User: The target is an archaeal winged helix-turn-helix domain-containing protein, possibly just one domain of it.

Target sequence: MTEELVGYISGNRKREQIIQALSNGALEMSKIAKMARMPKRLAIKLLEDLERKELVKADGETYSLTETGIEIENRIRGM

Starting nanobody, numbered sequentially: EVQLVESGGGLVQPGGSLRLSCAASDYTISSLHMGWYRQAPGKGREFVAAIFRGGGTLYADSVKGRFTISRDNSKNTVYLQMNSLRAEDTAVYYCAAVRPRNLEEEYWGQGTQVTVSS

Predicted structure:
């Protein structure tokens, strides 16, 4: 299952950029969109998709990687 | 330790449908990422579908639009609805589970045979 999640993230530059933006800690939506250089509406949709796959989690106004998200980000970074 | 038991395999004609079930015991599936893999004779095990703890899904390109993974937490069971079956779908289908905290710790069922033949 790890390989499939790695492929899901690394196969889409915009998903990868969001995951990379969160690699150092939780961020607000607007900061994520700015760092990943994407429109806020696209960031919202991608974060919802990532949350449904348990790769990110929302806490109030911020998003962070889940334990699964951290494992996948580490795997991608080591590539 | 998570124990997984598949059922619902069988012989079906091309274009037909089957629904596979995977019942879990000794752990609540709502806490797990669940998936289906398959292995045809002489080939490696390949990914079919996953349903994550958060409810999102992921499919292999070869089954998109034909197969649907779903979960019923009240029955502690994961399903694979397989429609428009083809000869190349013939394989042993395995249910798999991982804990979100440790993706390297995989749990597998014994497999159920699906045969698509006219």
């Amino acid at each position: 299952m790890t390989e499939e999640l790695v492929g899901y993230i690394s196969g889409n530059r915009k998903r990868e950029q969001i995951i990379q933006a969160l690699s150092n800690g939780a961020l607000e939506m607007s900061k994520i969109a700015k760092m990943a250089r994407m429109p806020k509406r696209l960031a919202i949709k991608l974060l919802e998709d990532l949350e449904r796959k348990e790769l990110v989690k929302a806490d109030g106004e911020t998003y962070s990687l889940t334990e699964t998200g951290i494992e996948i980000e580490n795997r991608i970074r080591g590539m | 330790e998570v124990q997984l038991v598949e059922s619902g395999g069988g012989l079906v004609q091309p274009g037909g449908s089957l629904r596979l079930s995977c019942a879990a015991s000794d752990y609540t599936i709502s806490s797990l990422h669940m998936g289906w893999y398959r292995q045809a004779p002489g080939k490696g095990r390949e990914f079919v579908a996953a349903i994550f703890r958060g409810g999102g899904t992921l499919y292999a390109d070869s089954v998109k639009g034909r197969f649907t993974i779903s979960r019923d937490n009240s029955k502690n069971t994961v399903y694979l609805q397989m429609n428009s079956l083809r000869a190349e779908d013939t394989a042993v289908y395995y249910c798999a589970a991982v804990r979100p905290r440790n993706l390297e710790e995989e749990y597998w069922g014994q497999g159920t045979q699906v045969t698509v033949s006219s």

Expert: All structures and binding outcomes here are predictions, with no experiment behind them.

User: The first candidate changes the binder's H to Y at position 33 and G to N at position 56. What happens?

Expert: In CDR1, H33 touches target M1 and E54 and hydrogen-bonds to T68. In CDR2, G56 bonds backbone to backbone with target R52. The pair is predicted to weaken binding greatly. No reliable pose emerges, so neither mutation can be singled out.

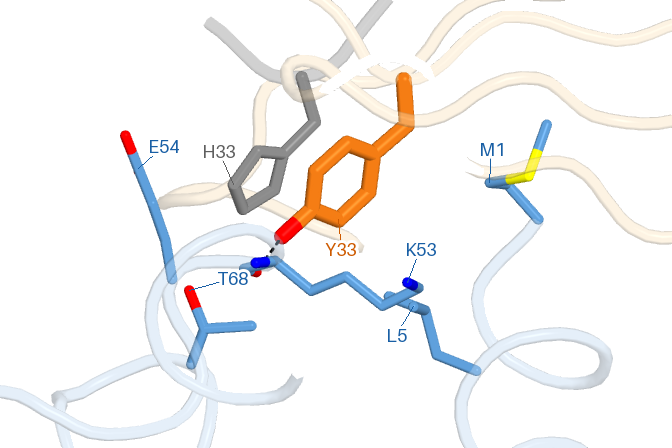
H to Y at position 33 near target M1, E54 and T68, with the old side chain gray, the new one orange and the target blue. Throughout, dashed lines are the polar contacts of just the one model drawn; some don't hold up in repeat predictions, and the text doesn't count them.

User: What about G to A at position 35, in CDR1?

Expert: G35 only grazes target M1. Computed binding rises sharply, making this the running best. Alanine also just grazes M1, while binder E104 gains a hydrogen bond to target T2 and some other contacts disappear. These shifts don't clearly explain the gain.

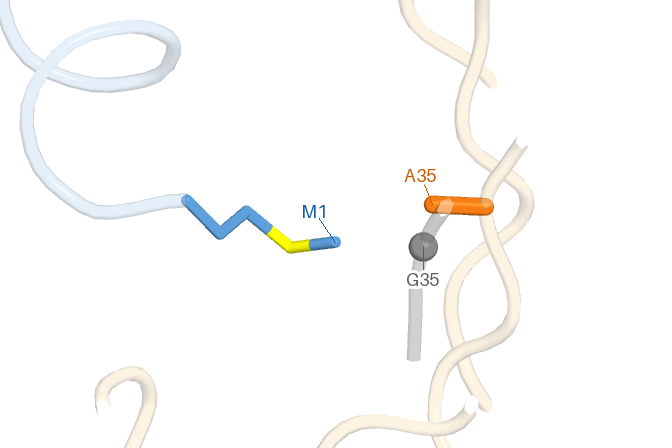
G to A at position 35 beside target M1.

User: And L to M at position 103 with E to Q at position 104?

Expert: In CDR3, L103 rests against target M1 and T68, and E104 bonds to T2. Computed binding goes down. Methionine touches target M1, T2 and E71 instead, and glutamine loses the T2 bond, merely brushing R75. Removing a negative charge near that arginine may contribute.

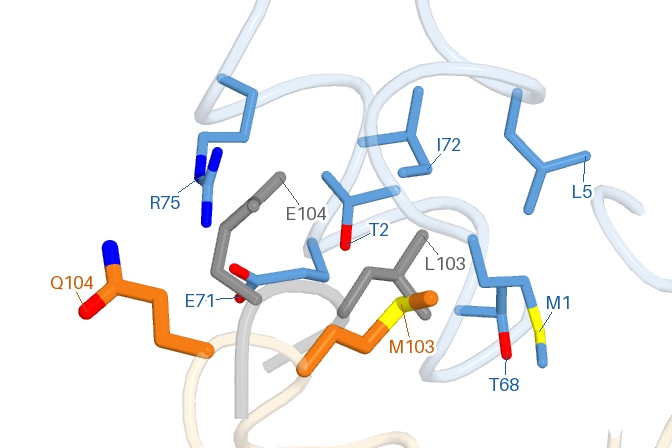
L to M at position 103 and E to Q at position 104 near target M1, T2 and R75, with the old binder overlaid on the new pose.

User: How does F to Y at position 52 fare with L to V at position 103?

Expert: The binder's F52, in CDR2, lies against target M1, L5 and K53, and L103 against M1 and T68. This candidate is far less likely to bind, by the model, which cannot place it confidently. The added hydroxyl may suit that greasy patch poorly, or valine may be too short.

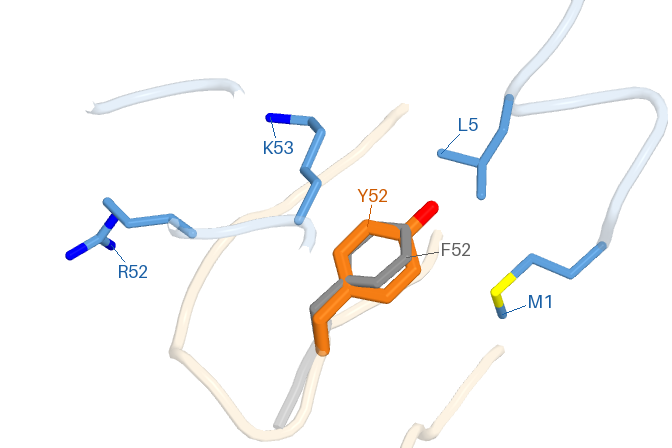
F to Y at position 52, overlaid on the earlier pose near target M1, L5 and K53.

User: What does G to H at position 54 do?

Expert: This CDR2 glycine lightly contacts target R52 and E54. The mutation is predicted to weaken binding. Histidine hydrogen-bonds to E54 through backbone and side chain, but binder G55 and G56 lose their bonds to target R52, and binder L58 leaves target Y8. In this setting, the losses seem to outweigh the gains.

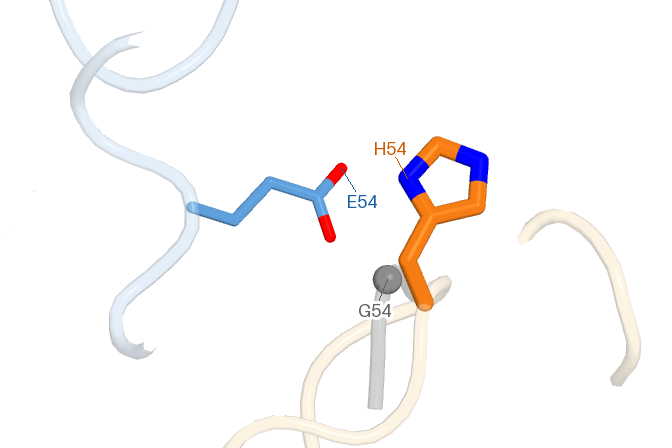
G to H at position 54 beside target E54, with the old binder overlaid on the new pose.

User: What about T to F at position 57?

Expert: T57, in CDR2, bonds to target K53 through its backbone. The model rates binding less likely. That bond survives, but the ring gains no contact, and binder E104 loses target T2. A hydrophobic group may be wasted beside these charged residues.

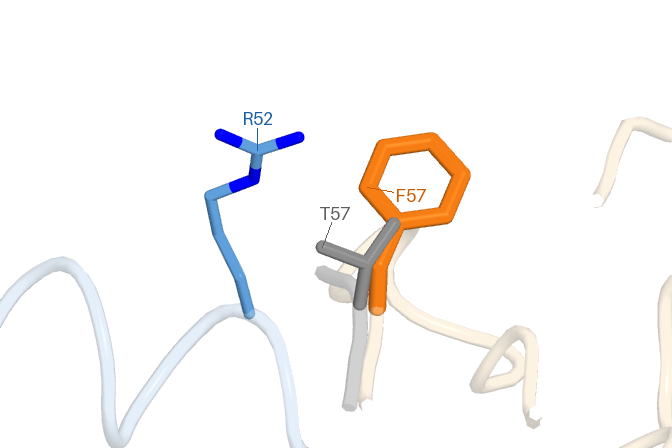
T to F at position 57 near target R52.

User: Next come S to D at position 31 and R to Y at position 53.

Expert: S31, in CDR1, has no lasting target contact, while the binder's R53, in CDR2, forms a salt bridge with target E54. The pair is predicted to be harmful. Aspartate contacts nothing steadily, and tyrosine touches E54 without pairing its charge, which is the likelier cost.

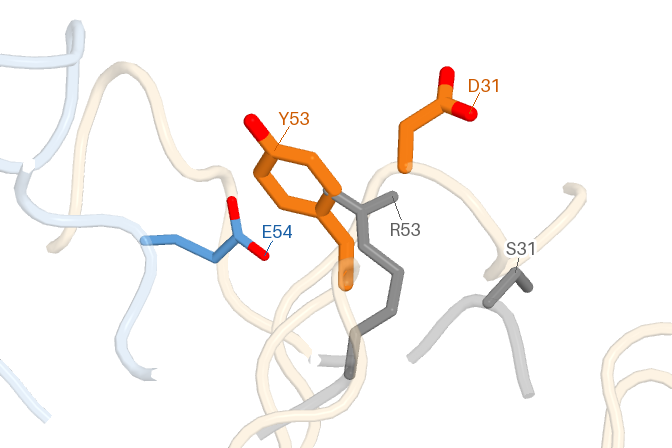
R to Y at position 53 and S to D at position 31, with target E54.

User: And S to K at position 31 with E to Y at position 104?

Expert: S31 stays off the target, and E104 bonds to target T2. Computed binding falls steeply. Neither new side chain holds a contact. Trading an acid for a bulky neutral ring near target T2 and R75 is a plausible cause.

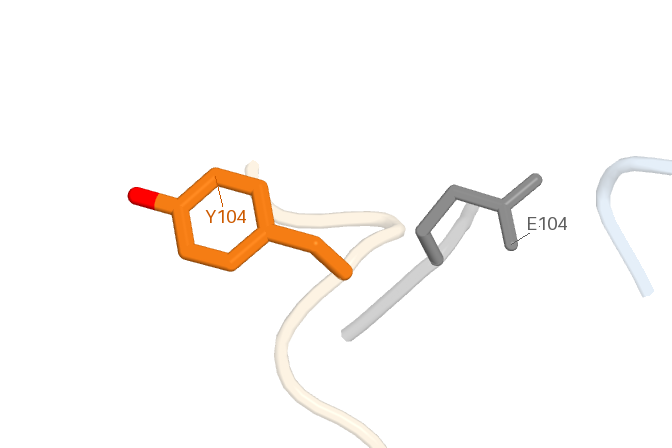
E to Y at position 104, with the old binder overlaid on the new pose and no target residue close enough to draw.

User: What if H to Y at position 33 is combined with G to H at position 54?

Expert: In the running best, H33 touches target M1, and G54 skims target R52 and E54. Together the mutations are predicted to strengthen binding, and both carry forward. Tyrosine lies against M1 and E54 and bonds to T68, while histidine bonds to E54. Histidine alone lowered computed binding, so tyrosine makes the difference in this pairing, perhaps by spanning those target residues better.

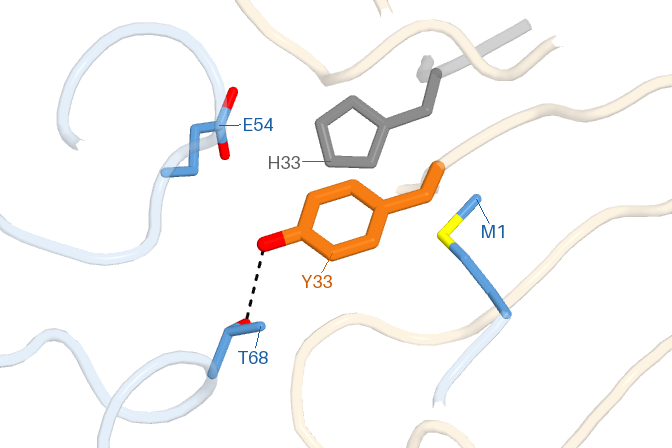
H to Y at position 33 among target M1, E54 and T68.

User: How about A to L at position 35 and L to E at position 58?

Expert: A35 grazes target M1, and L58, in CDR2, sits against target E4, Y8 and K53. Predicted binding drops heavily, with no dependable pose. Leucine may crowd position 35, or glutamate may give up hydrophobic contact while repelling target E4.

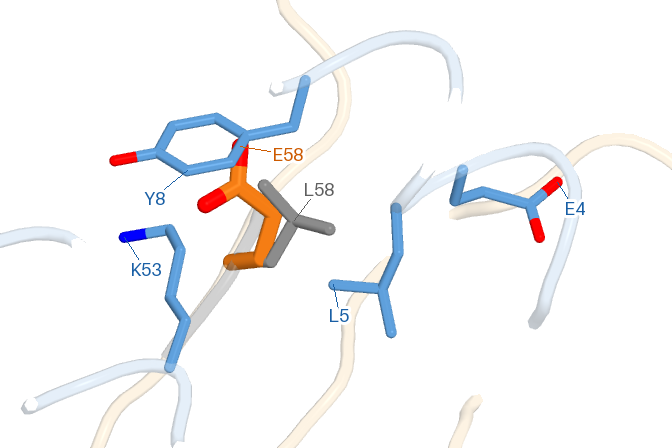
L to E at position 58, overlaid on the earlier pose near target E4, Y8 and K53.

User: What does F to Y at position 52 do alone?

Expert: The binder's F52 now touches target L5, K53 and E54. The mutation is predicted to be very harmful, and the model settles on no pose. Only a hydroxyl is added, suggesting that this spot lacks room or a bonding partner for it.

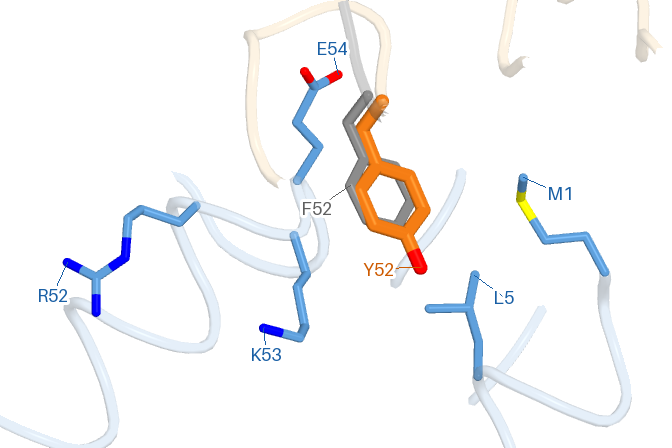
F to Y at position 52, overlaid on the earlier pose near target L5, K53 and E54.

User: And G to A at position 56 with L to M at position 103?

Expert: G56 brushes target R52, and L103 nestles against target T2, T68, E71 and I72. Computed binding goes far down. Alanine presses against R52, while methionine shifts toward target M1 and L5, keeping E71 but leaving T68 and I72. The loop may need glycine's flexibility, or the patch may prefer leucine's branched shape.

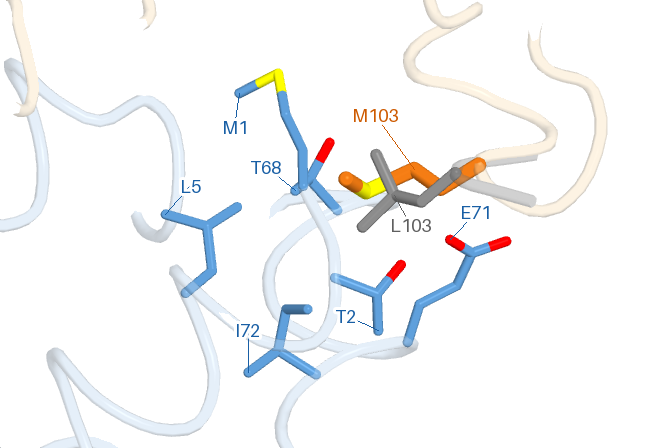
L to M at position 103 near target M1, L5, T68 and I72.

User: What about T to D at position 57 and E to D at position 104?

Expert: T57 has its backbone bond to target K53, and E104 bonds to target T2 and forms a salt bridge with R75. This candidate is more likely to bind, by the model, and becomes the running best. D57 keeps the backbone bond, but D104 loses glutamate's contacts and sits near the like-charged target E71. The contacts don't explain the gain, though D57 may complement the positive target R52 and K53.

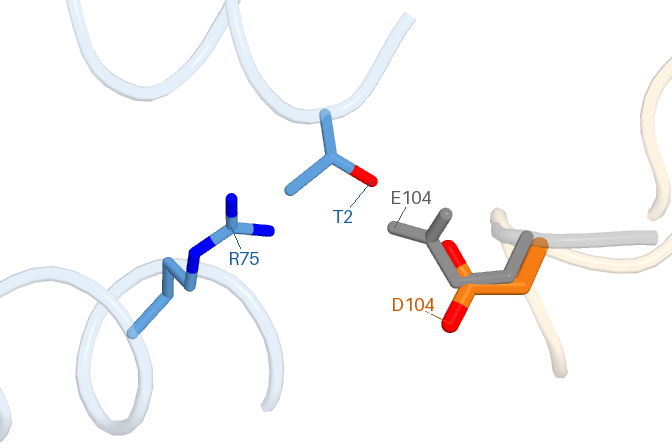
E to D at position 104 near target T2 and R75.

User: Next are Y to F at position 33 and L to E at position 103.

Expert: Y33 touches target M1, E54 and T68, bonding to the last. L103 contacts target T2, T68, E71 and I72, with a backbone bond to E71. The pair is predicted to weaken binding severely and yields no trustworthy pose. Phenylalanine lacks the bonding hydroxyl, and glutamate brings a negative charge toward E71, so either could be responsible.

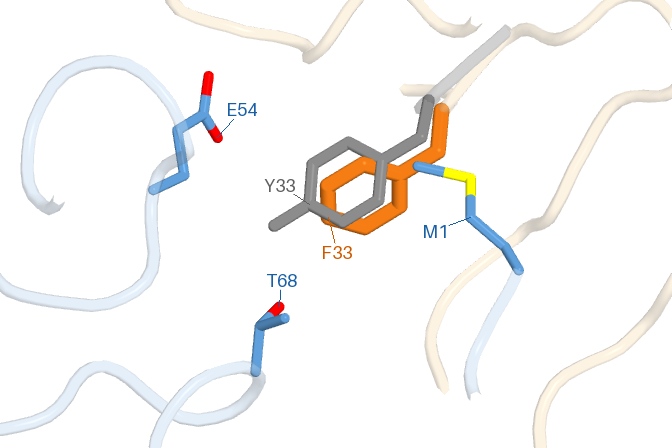
Y to F at position 33, overlaid on the earlier pose near target M1, E54 and T68.

User: What happens with L to F at position 58?

Expert: L58 lies against target E4, Y8 and K53. Computed binding declines. Phenylalanine keeps those contacts and reaches target L5, but binder F52 loses L5 and binder D57 loses its bond to K53. The larger ring seems to displace its neighbors.

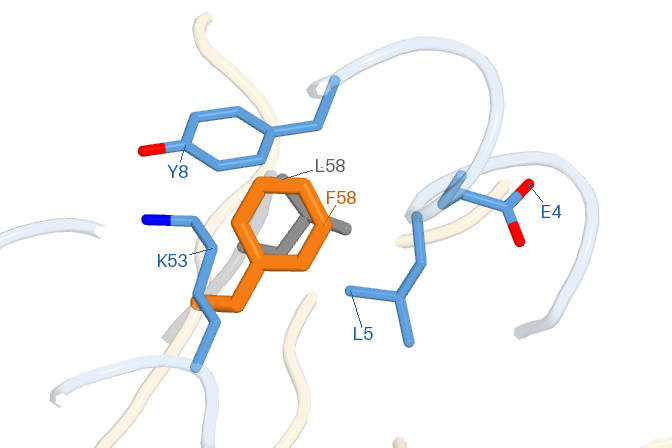
L to F at position 58 among target E4, L5, Y8 and K53.

User: And A to G at position 35 with E to Y at position 106?

Expert: Both A35 and E106, in CDR3, make only faint contact with target M1. The pair is predicted to be helpful and joins the running best. Glycine has no steady contact, while tyrosine hydrogen-bonds to the M1 backbone. Binder L103 also gains a backbone bond to M1, and Y33 bonds to target E54. A better hold on the target's N-terminus may explain it, though neither mutation is isolated.

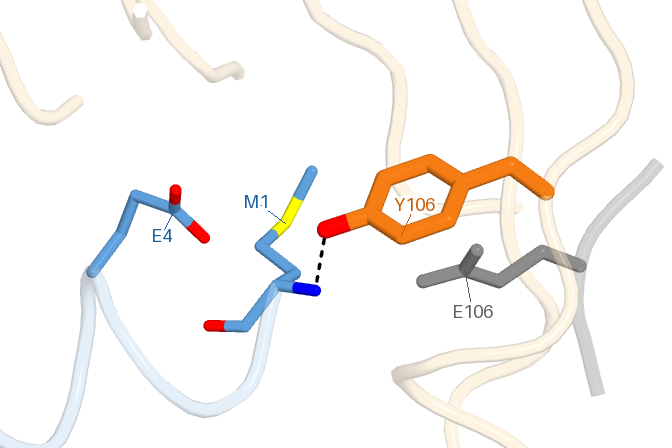
E to Y at position 106 near target M1 and E4.

User: What about L to S at position 103?

Expert: L103 bonds backbone to backbone with target M1 and covers T68 and I72. The model finds binding much less likely. Serine loses those contacts and only skims target E71, probably because it is too small and polar to fill the patch.

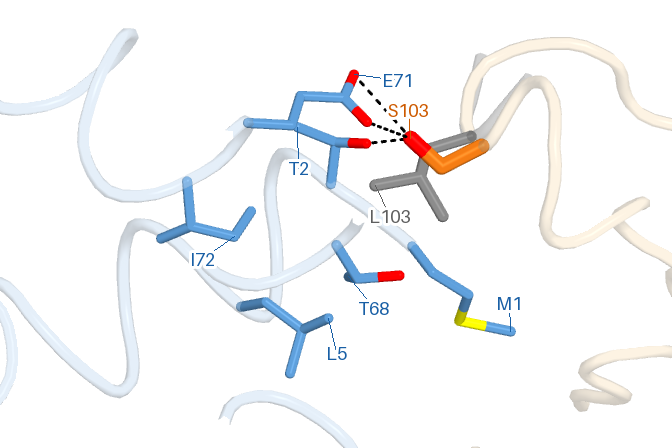
L to S at position 103 near target M1, T68, E71 and I72.

User: How do R to N at position 53 and P to Q at position 100 fare?

Expert: The binder's R53 holds target E54 by a salt bridge and a backbone bond, and P100, in CDR3, grazes target T68. Computed binding drops sharply. Asparagine keeps the backbone bond and glutamine adds a bond to E54, but the salt bridge is gone. Neutral bonds may not replace it, and losing proline may loosen the loop.

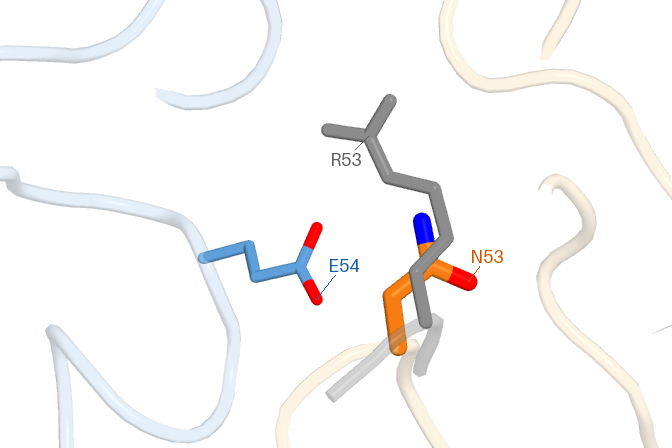
R to N at position 53 beside target E54.

User: And Y to K at position 33 with V to L at position 98?

Expert: Y33 touches target M1 and bonds to E54 and T68, and V98, in CDR3, also touches M1. The mutations are predicted to be strongly harmful, leaving no credible pose. Lysine may be a poor substitute for the ring, or leucine may crowd M1.

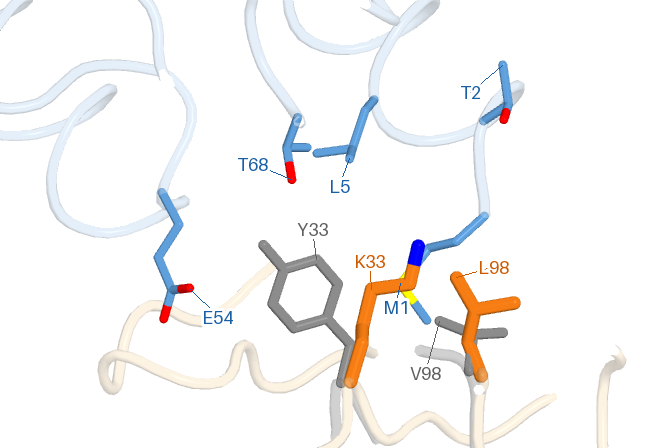
Y to K at position 33 and V to L at position 98, overlaid on the earlier pose near target M1, E54 and T68.

User: Which design is best overall, and what does this target want?

Expert: The best carries Y33, H54, D57, D104 and Y106, with position 35 back to glycine. It is predicted to bind far better than the start, with a confidently modelled interface.

Final sequence: EVQLVESGGGLVQPGGSLRLSCAASDYTISSLYMGWYRQAPGKGREFVAAIFRHGGDLYADSVKGRFTISRDNSKNTVYLQMNSLRAEDTAVYYCAAVRPRNLDEYYWGQGTQVTVSS

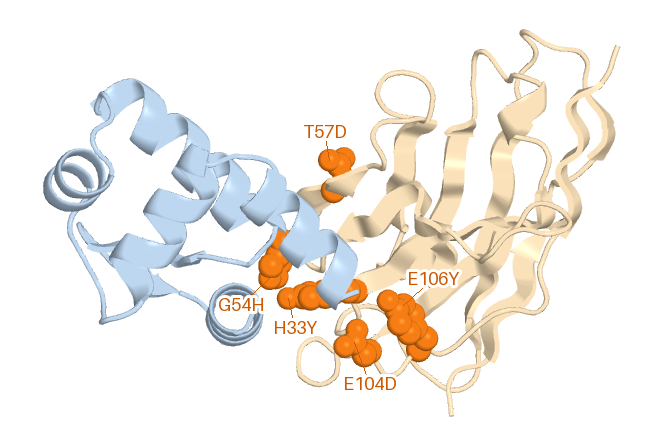
The final complex, with the target pale blue, the binder pale orange and side chains that differ from the start as orange spheres.

The predictions favor enclosing target M1 with the binder's Y33, A50 and V98, while L103, D104 and Y106 bond to its backbone. At target E54, they favor a positive arginine at binder position 53, supported by hydrogen bonds from Y33 and H54.

They also favor closely fitted hydrophobic side chains: phenylalanine at 52 against target L5, leucine at 58 against Y8, and leucine at 103 against T68 and I72. The framework's Y37 and F47 cover target E4. An acid appears to suit binder position 104, where the final aspartate bonds to target T2 and pairs with R75.

The clearest things to avoid, by the model, are a hydroxyl on the ring at binder position 52, aromatic bulk at 57 or 58, and a small polar residue at 103. Candidates that replace the binder's G56 or neutralize its position 53 or 104 also fare worse, though always alongside another mutation.